# Reshaping a minibinder against a thioredoxin-like protein

One leucine on a target helix lay at the centre of this binding site, touched by two helices of a 94-residue minibinder. Around it were several phenylalanines and a rim of polar and charged loops. The target was a thioredoxin-like fold domain-containing protein from Cyclobacteriaceae.

Target sequence: MTFEQLEDSLRVNPKPVFLYFHTDWCTYCRKMEKEVFTKPTVTESLSNDLYAVKFDAEFDGDVVFDGQVFSNRQLKTSRIPLHDLAILFNGQNNAFAPPLMLLLDQNFVVKKRVNQYMDSKALVETLESLF

Starting binder sequence: GYERAKRELKEAVAGIPPEVRRLAFDLIASMDSSFDEIAALRREGDSRAARARIAELKGSLRQNVRMIQIIAENIPQLNPPFERFKAAAFRAIA

The predicted pose of the binder on its target:
């Protein structure tokens, strides 16, 4: 779903959230999208008791989330222009390194961050660790 | 209370990297606008529409606090002023 859809969903029914940030140049992201996110065990886990959002970290448009406009202010100044949402959720620990995945609980508190490839078994175990 | 906690948080935020600093300031400013709108709605009286809008604004305020928390969790100098800000903000929202 989108961040705008996530906002509406959380207002109606708070659930844990899985966020996935990717880029066009991210080879491991393409591998996960082809080989991991397509697995039935993964799609079942992502569909049941959480909301899942996939977001292009270099998205060039505006996103309205909870009344705040987030944009890509780096489009003219960077060869790797990061969207405000990617900057915010990356948290400035290190340089942005896709794939970036976050698992948040039903109160929107970050419980886990992963900055590396995960196969389907590892991803399902990570998602189930909240329950 | 809230105004003092907000001032202390903004002082700490002034020292963090500029792109994250701007996001934090924008989120705080959005909270100010939401509190102002709630106050205006309460001065206009107690209608079903006003109560619904106030409830919506309170939800937005709580979410803004959670977004600021995401910024603060990775910047240790923000932790003490953010925890005071969070407590004061939730009291003001209640």
């Amino acid at each position: 779903m989108t961040f705008e859809q996530l906002e509406d969903s959380l207002r109606v029914n708070p659930k844990p959230v899985f966020l996935y940030f990717h880029t066009d140049w991210c080879t491991y992201c393409r591998k996960m999208e082809k080989e991991v996110f397509t697995k039935p065990t993964v799609t079942e886990s992502l569909s049941n008791d959480l909301y899942a959002v996939k977001f292009d970290a270099e998205f060039d448009g505006d996103v309205v989330f909870d009344g705040q406009v987030f944009s890509n202010r780096q489009l003219k100044t960077s060869r790797i222009p990061l969207h405000d949402l990617a900057i915010l959720f990356n948290g400035q620990n290190n340089a942005f390194a896709p794939p970036l995945m976050l698992l948040l609980d039903q109160n929107f508190v970050v419980k886990k961050r992963v900055n590396q490839y995960m196969d389907s078994k590892a991803l399902v175990e990570t998602l189930e660790s909240l329950f | 209370g809230y105004e003092r906690a907000k001032r202390e948080l903004k002082e700490a935020v002034a020292g963090i990297p500029p792109e994250v600093r701007r996001l934090a300031f924008d989120l705080i400013a959005s909270m100010d606008s939401s509190f102002d709108e709630i106050a205006a709605l309460r001065r206009e009286g107690d209608s079903r529409a006003a109560r619904a809008r106030i409830a919506e604004l309170k939800g937005s305020l709580r979410q803004n606090v959670r977004m600021i928390q995401i910024i603060a969790e990775n910047i240790p100098q923000l932790n003490p002023p953010f925890e005071r800000f969070k407590a004061a903000a939730f009291r003001a929202i209640a």

All structures and binding effects here were computed rather than measured, so they may be mistaken.

At the start, the binder's Leu23 (helix 2) and Met67, Ile70 and Ile71 (helix 3) gathered around that leucine, the target's Leu88. Each step made substitutions in the template, meaning the best binder so far.

## 1. N64Y/I71M

With N64Y/I71M, the design was far less likely to bind, by the model. On binder helix 3, Asn64 had grazed target Asp66 and Ile71 had rested against target Leu88. The variant could not be placed reliably and was dropped. A bulky tyrosine or a flexible methionine may have fitted poorly, but neither was tested alone.

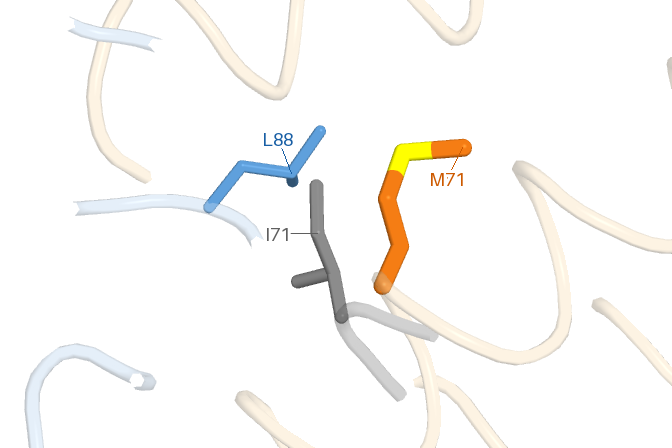
I71M beside target Leu88, with the old side chain in gray, the new one in orange and the target in blue. Only one of the repeated predictions is pictured each time, with dashes for its possible hydrogen bonds; the text counts only contacts that most of the models share.

## 2. N74D

N74D was predicted to be advantageous and gave the new template. Asn74, at the end of binder helix 3, had simply leaned on target Gly91. Aspartate hydrogen-bonded to the target's Gln92 backbone and Asn93 and formed a salt bridge with its Arg113. A carboxylate probably suited this cluster of hydrogen-bond donors better than an amide did.

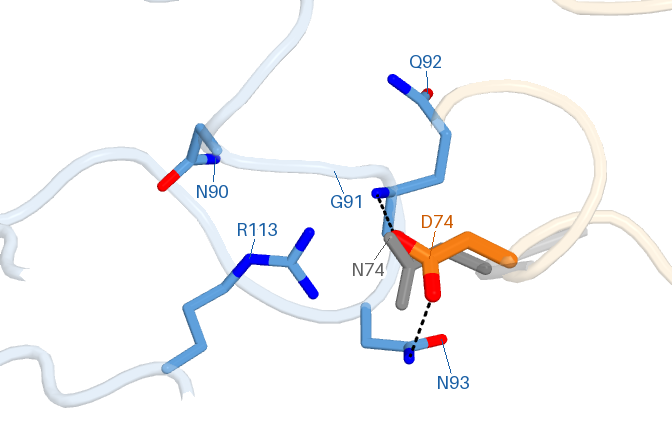
N74D with target Gly91, Gln92, Asn93 and Arg113.

## 3. S30A

S30A was predicted to be tolerated, without gain, and the template stood. Ser30 on binder helix 2 had only brushed target Gly67 and Gln68, and alanine still brushed the latter. The hydroxyl apparently contributed little in this template.

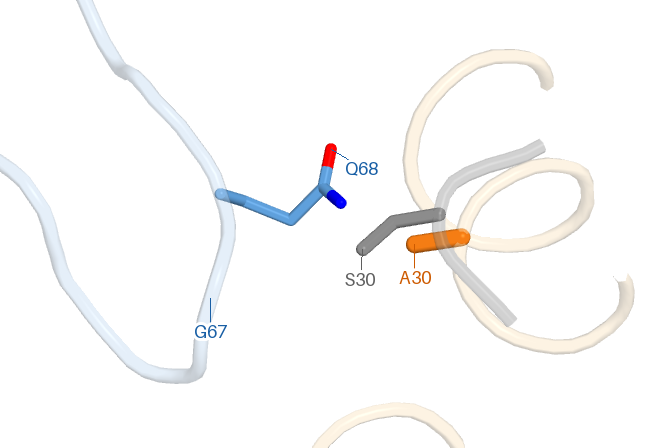
S30A near target Gly67 and Gln68.

## 4. L23K

L23K was predicted to destabilize the complex severely and was rejected. Binder Leu23 had nestled among target Phe70, Asp84, Ile87 and Leu88, whereas the lysine variant found no dependable binding arrangement. Burying a charge in this largely oily patch probably cost more than the nearby aspartate could repay.

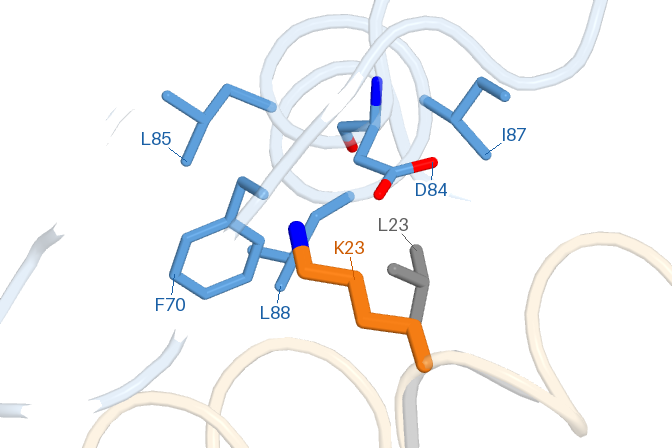
L23K laid onto the template's pose, with target Phe70, Asp84, Ile87 and Leu88.

## 5. S60N

By the score, S60N was level with the template, which stayed in place. Like the serine on binder helix 3, asparagine lay against target Asp66, and it added a hydrogen bond to target Arg11. Binder Leu23 meanwhile lost touch with target Phe70, perhaps offsetting that gain.

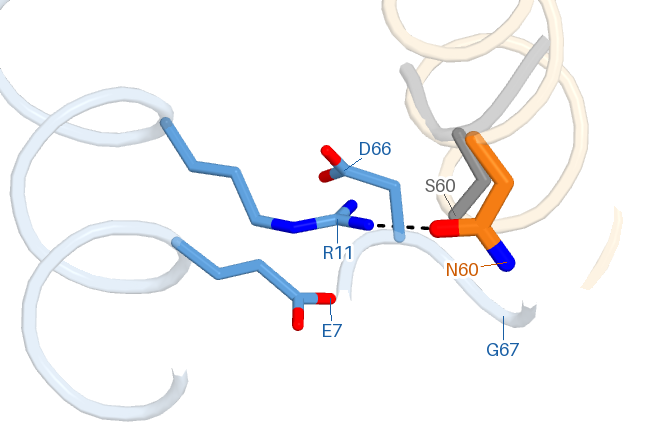
S60N with target Arg11 and Asp66.

## 6. E11R/E19R

The E11R/E19R variant was expected to be a much weaker binder and was discarded. Glu11 on binder helix 1 had made no lasting contact, while Glu19 on helix 2 had touched target Ile87. No trustworthy pose emerged. Added positive charge may have been unwelcome near target Arg73, already close to binder Arg22, but the two charge reversals could not be judged separately.

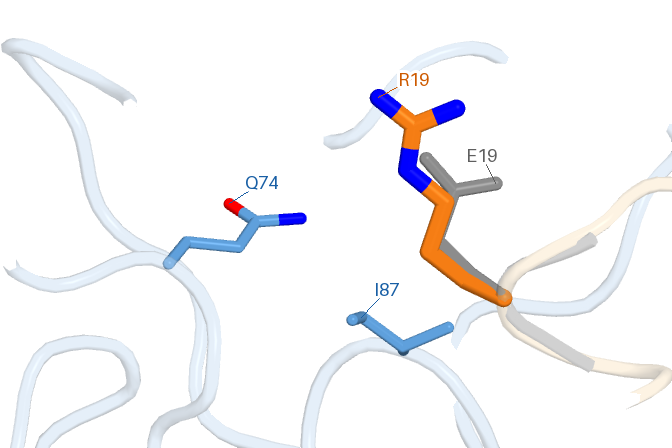
E19R laid onto the template's pose, with target Gln74 and Ile87.

## 7. L27Q

L27Q was predicted to be damaging and was not kept. Leu27 on binder helix 2 had lain against target Gln68, and glutamine hydrogen-bonded to it instead. Because polar groups must give up water to pair, the new bond may have been worth less than the nonpolar contact it replaced.

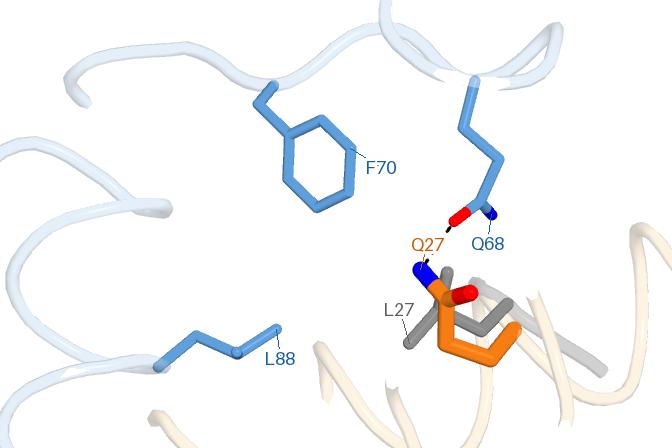
L27Q with target Gln68, Phe70 and Leu88.

## 8. D26T

D26T left the design about as likely to bind, by the model, and was not adopted. Asp26 on binder helix 2 had formed a salt bridge with target Arg73, while threonine settled against target Gln68. Elsewhere, binder Leu27 lost its contact with that glutamine and binder Asn64 gained a backbone hydrogen bond with target Asp66. These exchanges may have cancelled out.

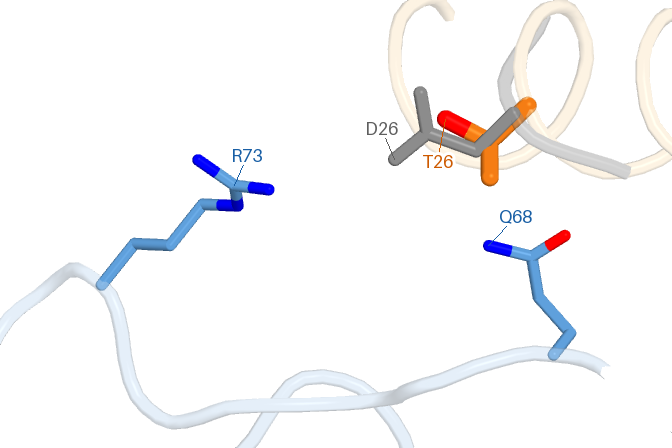
D26T with target Gln68 and Arg73.

## 9. Q63R

Q63R was predicted to stabilize the complex greatly and was carried forward. Gln63 on binder helix 3 had touched target Asp66 and Phe108. Arginine kept both contacts, reached target Leu10 and made a salt bridge with the aspartate. Its long aliphatic stem and charged tip seemed well matched to a hydrophobic patch beside an acid.

The binder also gained polar links from Ser30, Glu56 and Ser60 to the target's Gly67 backbone, Arg11 and Asp66, respectively. Some contacts lapsed, including the salt bridge between binder Asp74 and target Arg113.

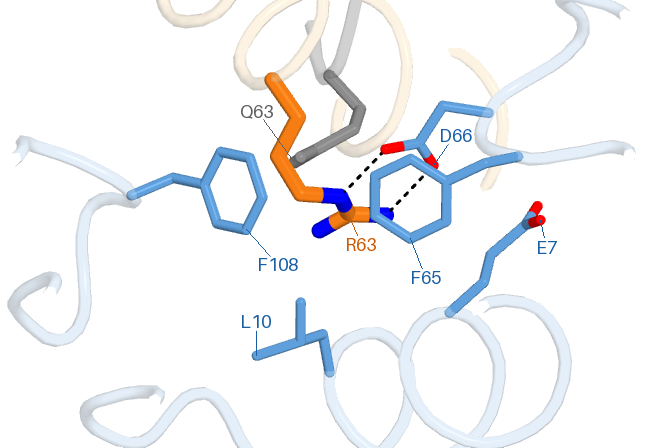
Q63R with target Leu10, Asp66 and Phe108.

## 10. L23H/S30W

L23H/S30W was far inferior by the score and was set aside. Binder His23 kept most of leucine's neighbours and hydrogen-bonded to target Arg73 and Asp84, while binder Trp30 lost serine's hydrogen bond to target Gly67 and hardly reached it. The whole binder shifted, and its Asp26 parted from target Arg73. Either a polar ring in the oily patch or the bulk of tryptophan could have been responsible.

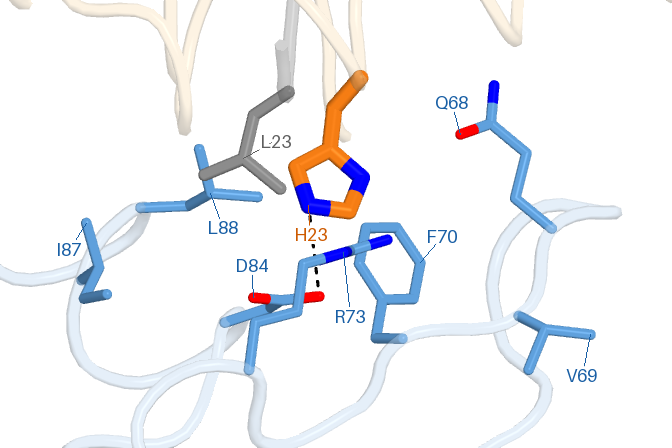
L23H with target Phe70, Arg73, Asp84 and Leu88.

## 11. L23I

L23I was predicted to be neutral, leaving the template unchanged. Isoleucine retained the contacts with target Asp84 and Ile87 but lost those with target Phe70 and Leu88. The exact shape of this nonpolar side chain appeared to matter little.

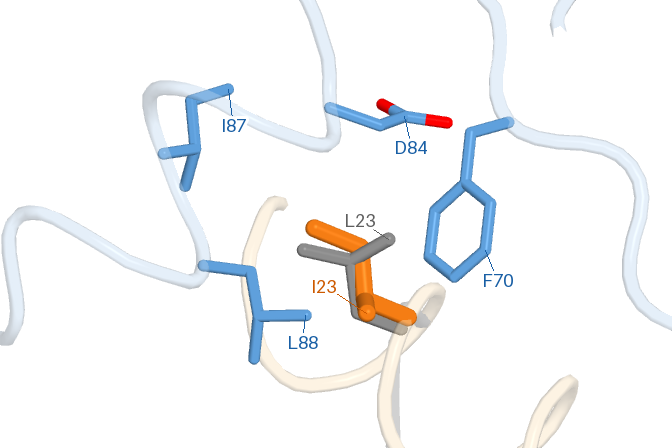
L23I with target Phe70, Asp84, Ile87 and Leu88.

## 12. S60R

The S60R variant was expected to bind about as strongly as the template and did not replace it. Arginine exchanged serine's hydrogen bond to target Asp66 for a salt bridge with target Glu7. However, binder Glu56 came close to that same acid, and binder Ser30 and Asn64 lost hydrogen bonds to the target backbone, plausibly erasing any benefit.

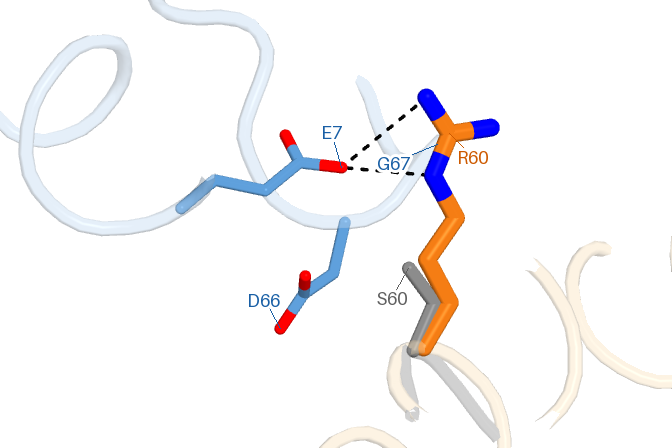
S60R with target Glu7, Asp66 and Gly67.

## 13. D74L

D74L made binding less likely, by the model, so aspartate stayed. Leucine lay against target Gly91 and Asn93 and had a backbone hydrogen bond with the latter, but the bond to target Gln92 was gone. This loop seemed to prefer a side chain able to accept hydrogen bonds.

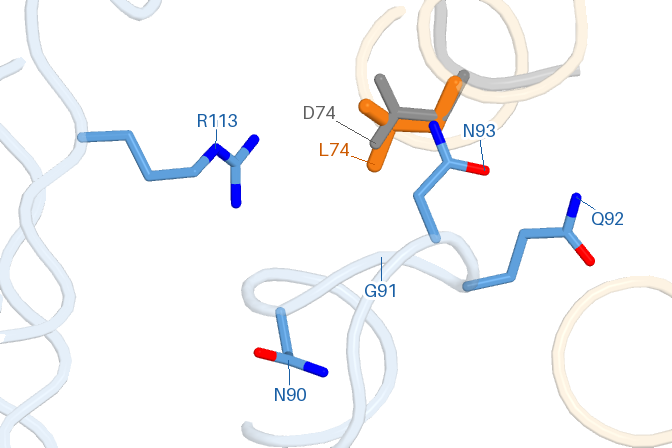
D74L with target Gly91, Gln92 and Asn93.

## 14. I70T

I70T was predicted to be tolerated but was not taken up. Ile70 on binder helix 3 had spanned target Leu88, Phe89 and Val110, whereas the smaller threonine reached only the leucine. The contacts did not explain why that loss cost so little.

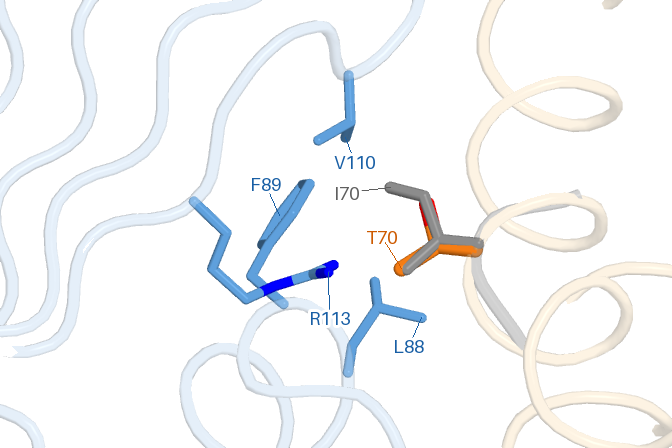
I70T with target Leu88, Phe89 and Val110.

## 15. V20P/N64L

V20P/N64L was superior by the score, and both substitutions entered the template. Proline, early in binder helix 2 where its ring is more easily accommodated, kept valine's contact with target Gln92. Binder Leu64 rested against target Asp66 instead of hydrogen-bonding to its backbone. Target Phe70 now met binder Leu27 rather than Leu23 and Met67, and binder Ser30 moved its hydrogen bond to target Gln68. A stiffer helix start or improved packing may have helped, but neither substitution could be credited alone.

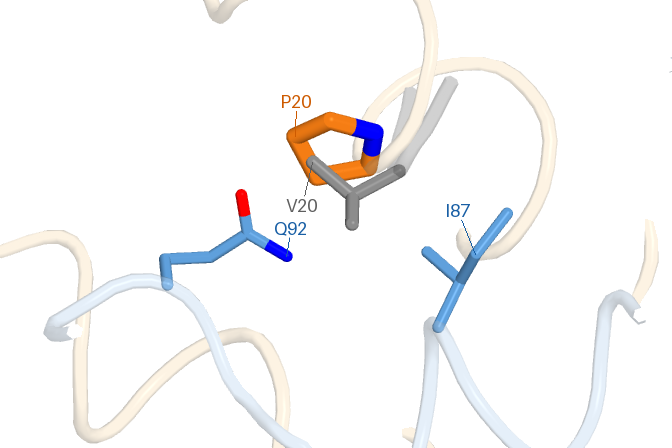
V20P with target Ile87 and Gln92.

## 16. D26T

On the new template, D26T again made no appreciable difference by the score and was left out. A hydrogen bond to target Gln68 replaced the salt bridge with target Arg73, suggesting once more that this ion pair was dispensable.

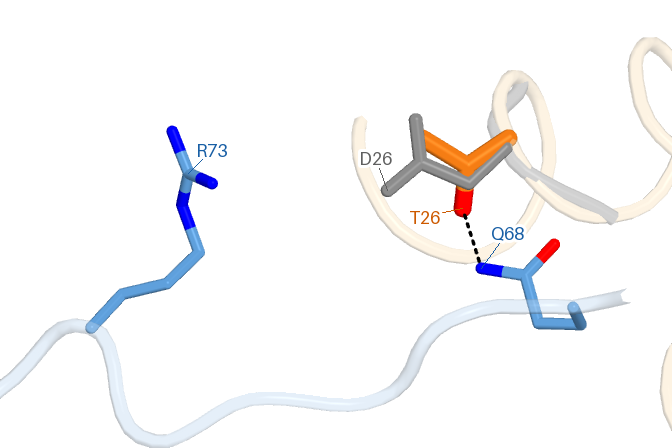
D26T beside target Gln68 and Arg73.

## 17. L23A

L23A was predicted neither to stabilize nor to destabilize the complex, and leucine remained. Alanine gave up the contacts with target Asp84, Ile87 and Leu88, and binder Glu19, Asp26 and Leu27 each lost a partner. The contacts did not account for so mild a result, which suggested that lysine's earlier penalty came from what it introduced rather than from removing leucine.

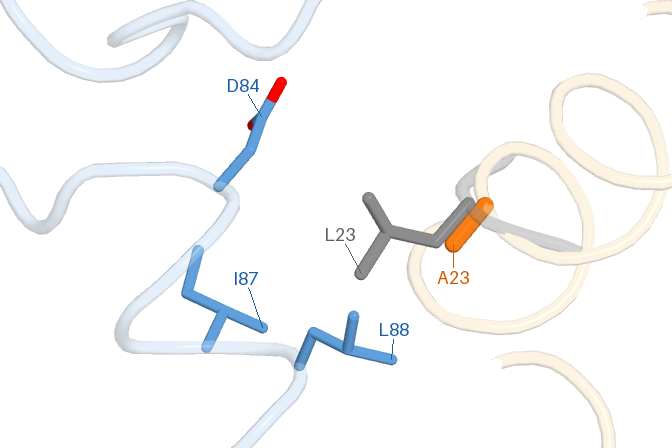
L23A with target Asp84, Ile87 and Leu88.

## The resulting design

The best design came from step 15 and carried V20P/Q63R/N64L/N74D. It was expected to be a far stronger binder than the start, and its interface was modelled with confidence.

Final sequence: GYERAKRELKEAVAGIPPEPRRLAFDLIASMDSSFDEIAALRREGDSRAARARIAELKGSLRRLVRMIQIIAEDIPQLNPPFERFKAAAFRAIA

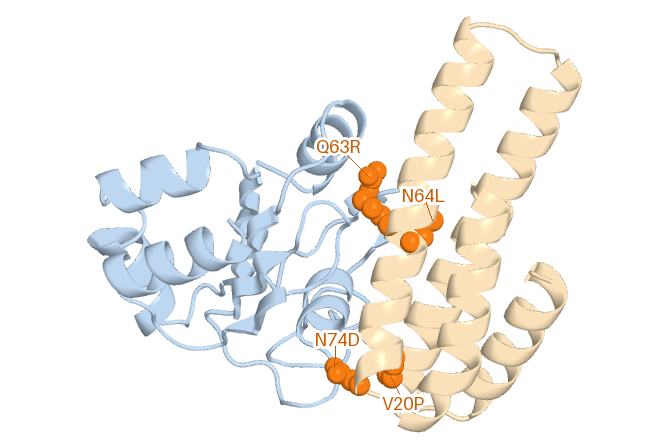
The final complex, with the target in pale blue, the binder in pale orange and the side chains of V20P/Q63R/N64L/N74D as orange spheres.

## What this target wants from a binder

The predictions favored a nonpolar centre, with binder Leu23, Met67, Ile70 and Ile71 around target Leu88, flanked by well-placed charges. The clearest preferences were arginine at binder position 63, facing target Asp66 and Phe108, and aspartate at 74, facing target Gln92 and Asn93. In the binder, leucine was preferred to glutamine at 27, and Pro20 and Leu64 were favored as a pair. There was latitude for isoleucine or alanine at 23, threonine at 26 or 70, alanine at 30, and asparagine or arginine at 60.

The predictions argued against lysine at binder position 23, leucine at 74, and the combinations N64Y/I71M, E11R/E19R and L23H/S30W. A new hydrogen bond or salt bridge did not by itself ensure a predicted gain, and each had to be weighed against the contacts it displaced.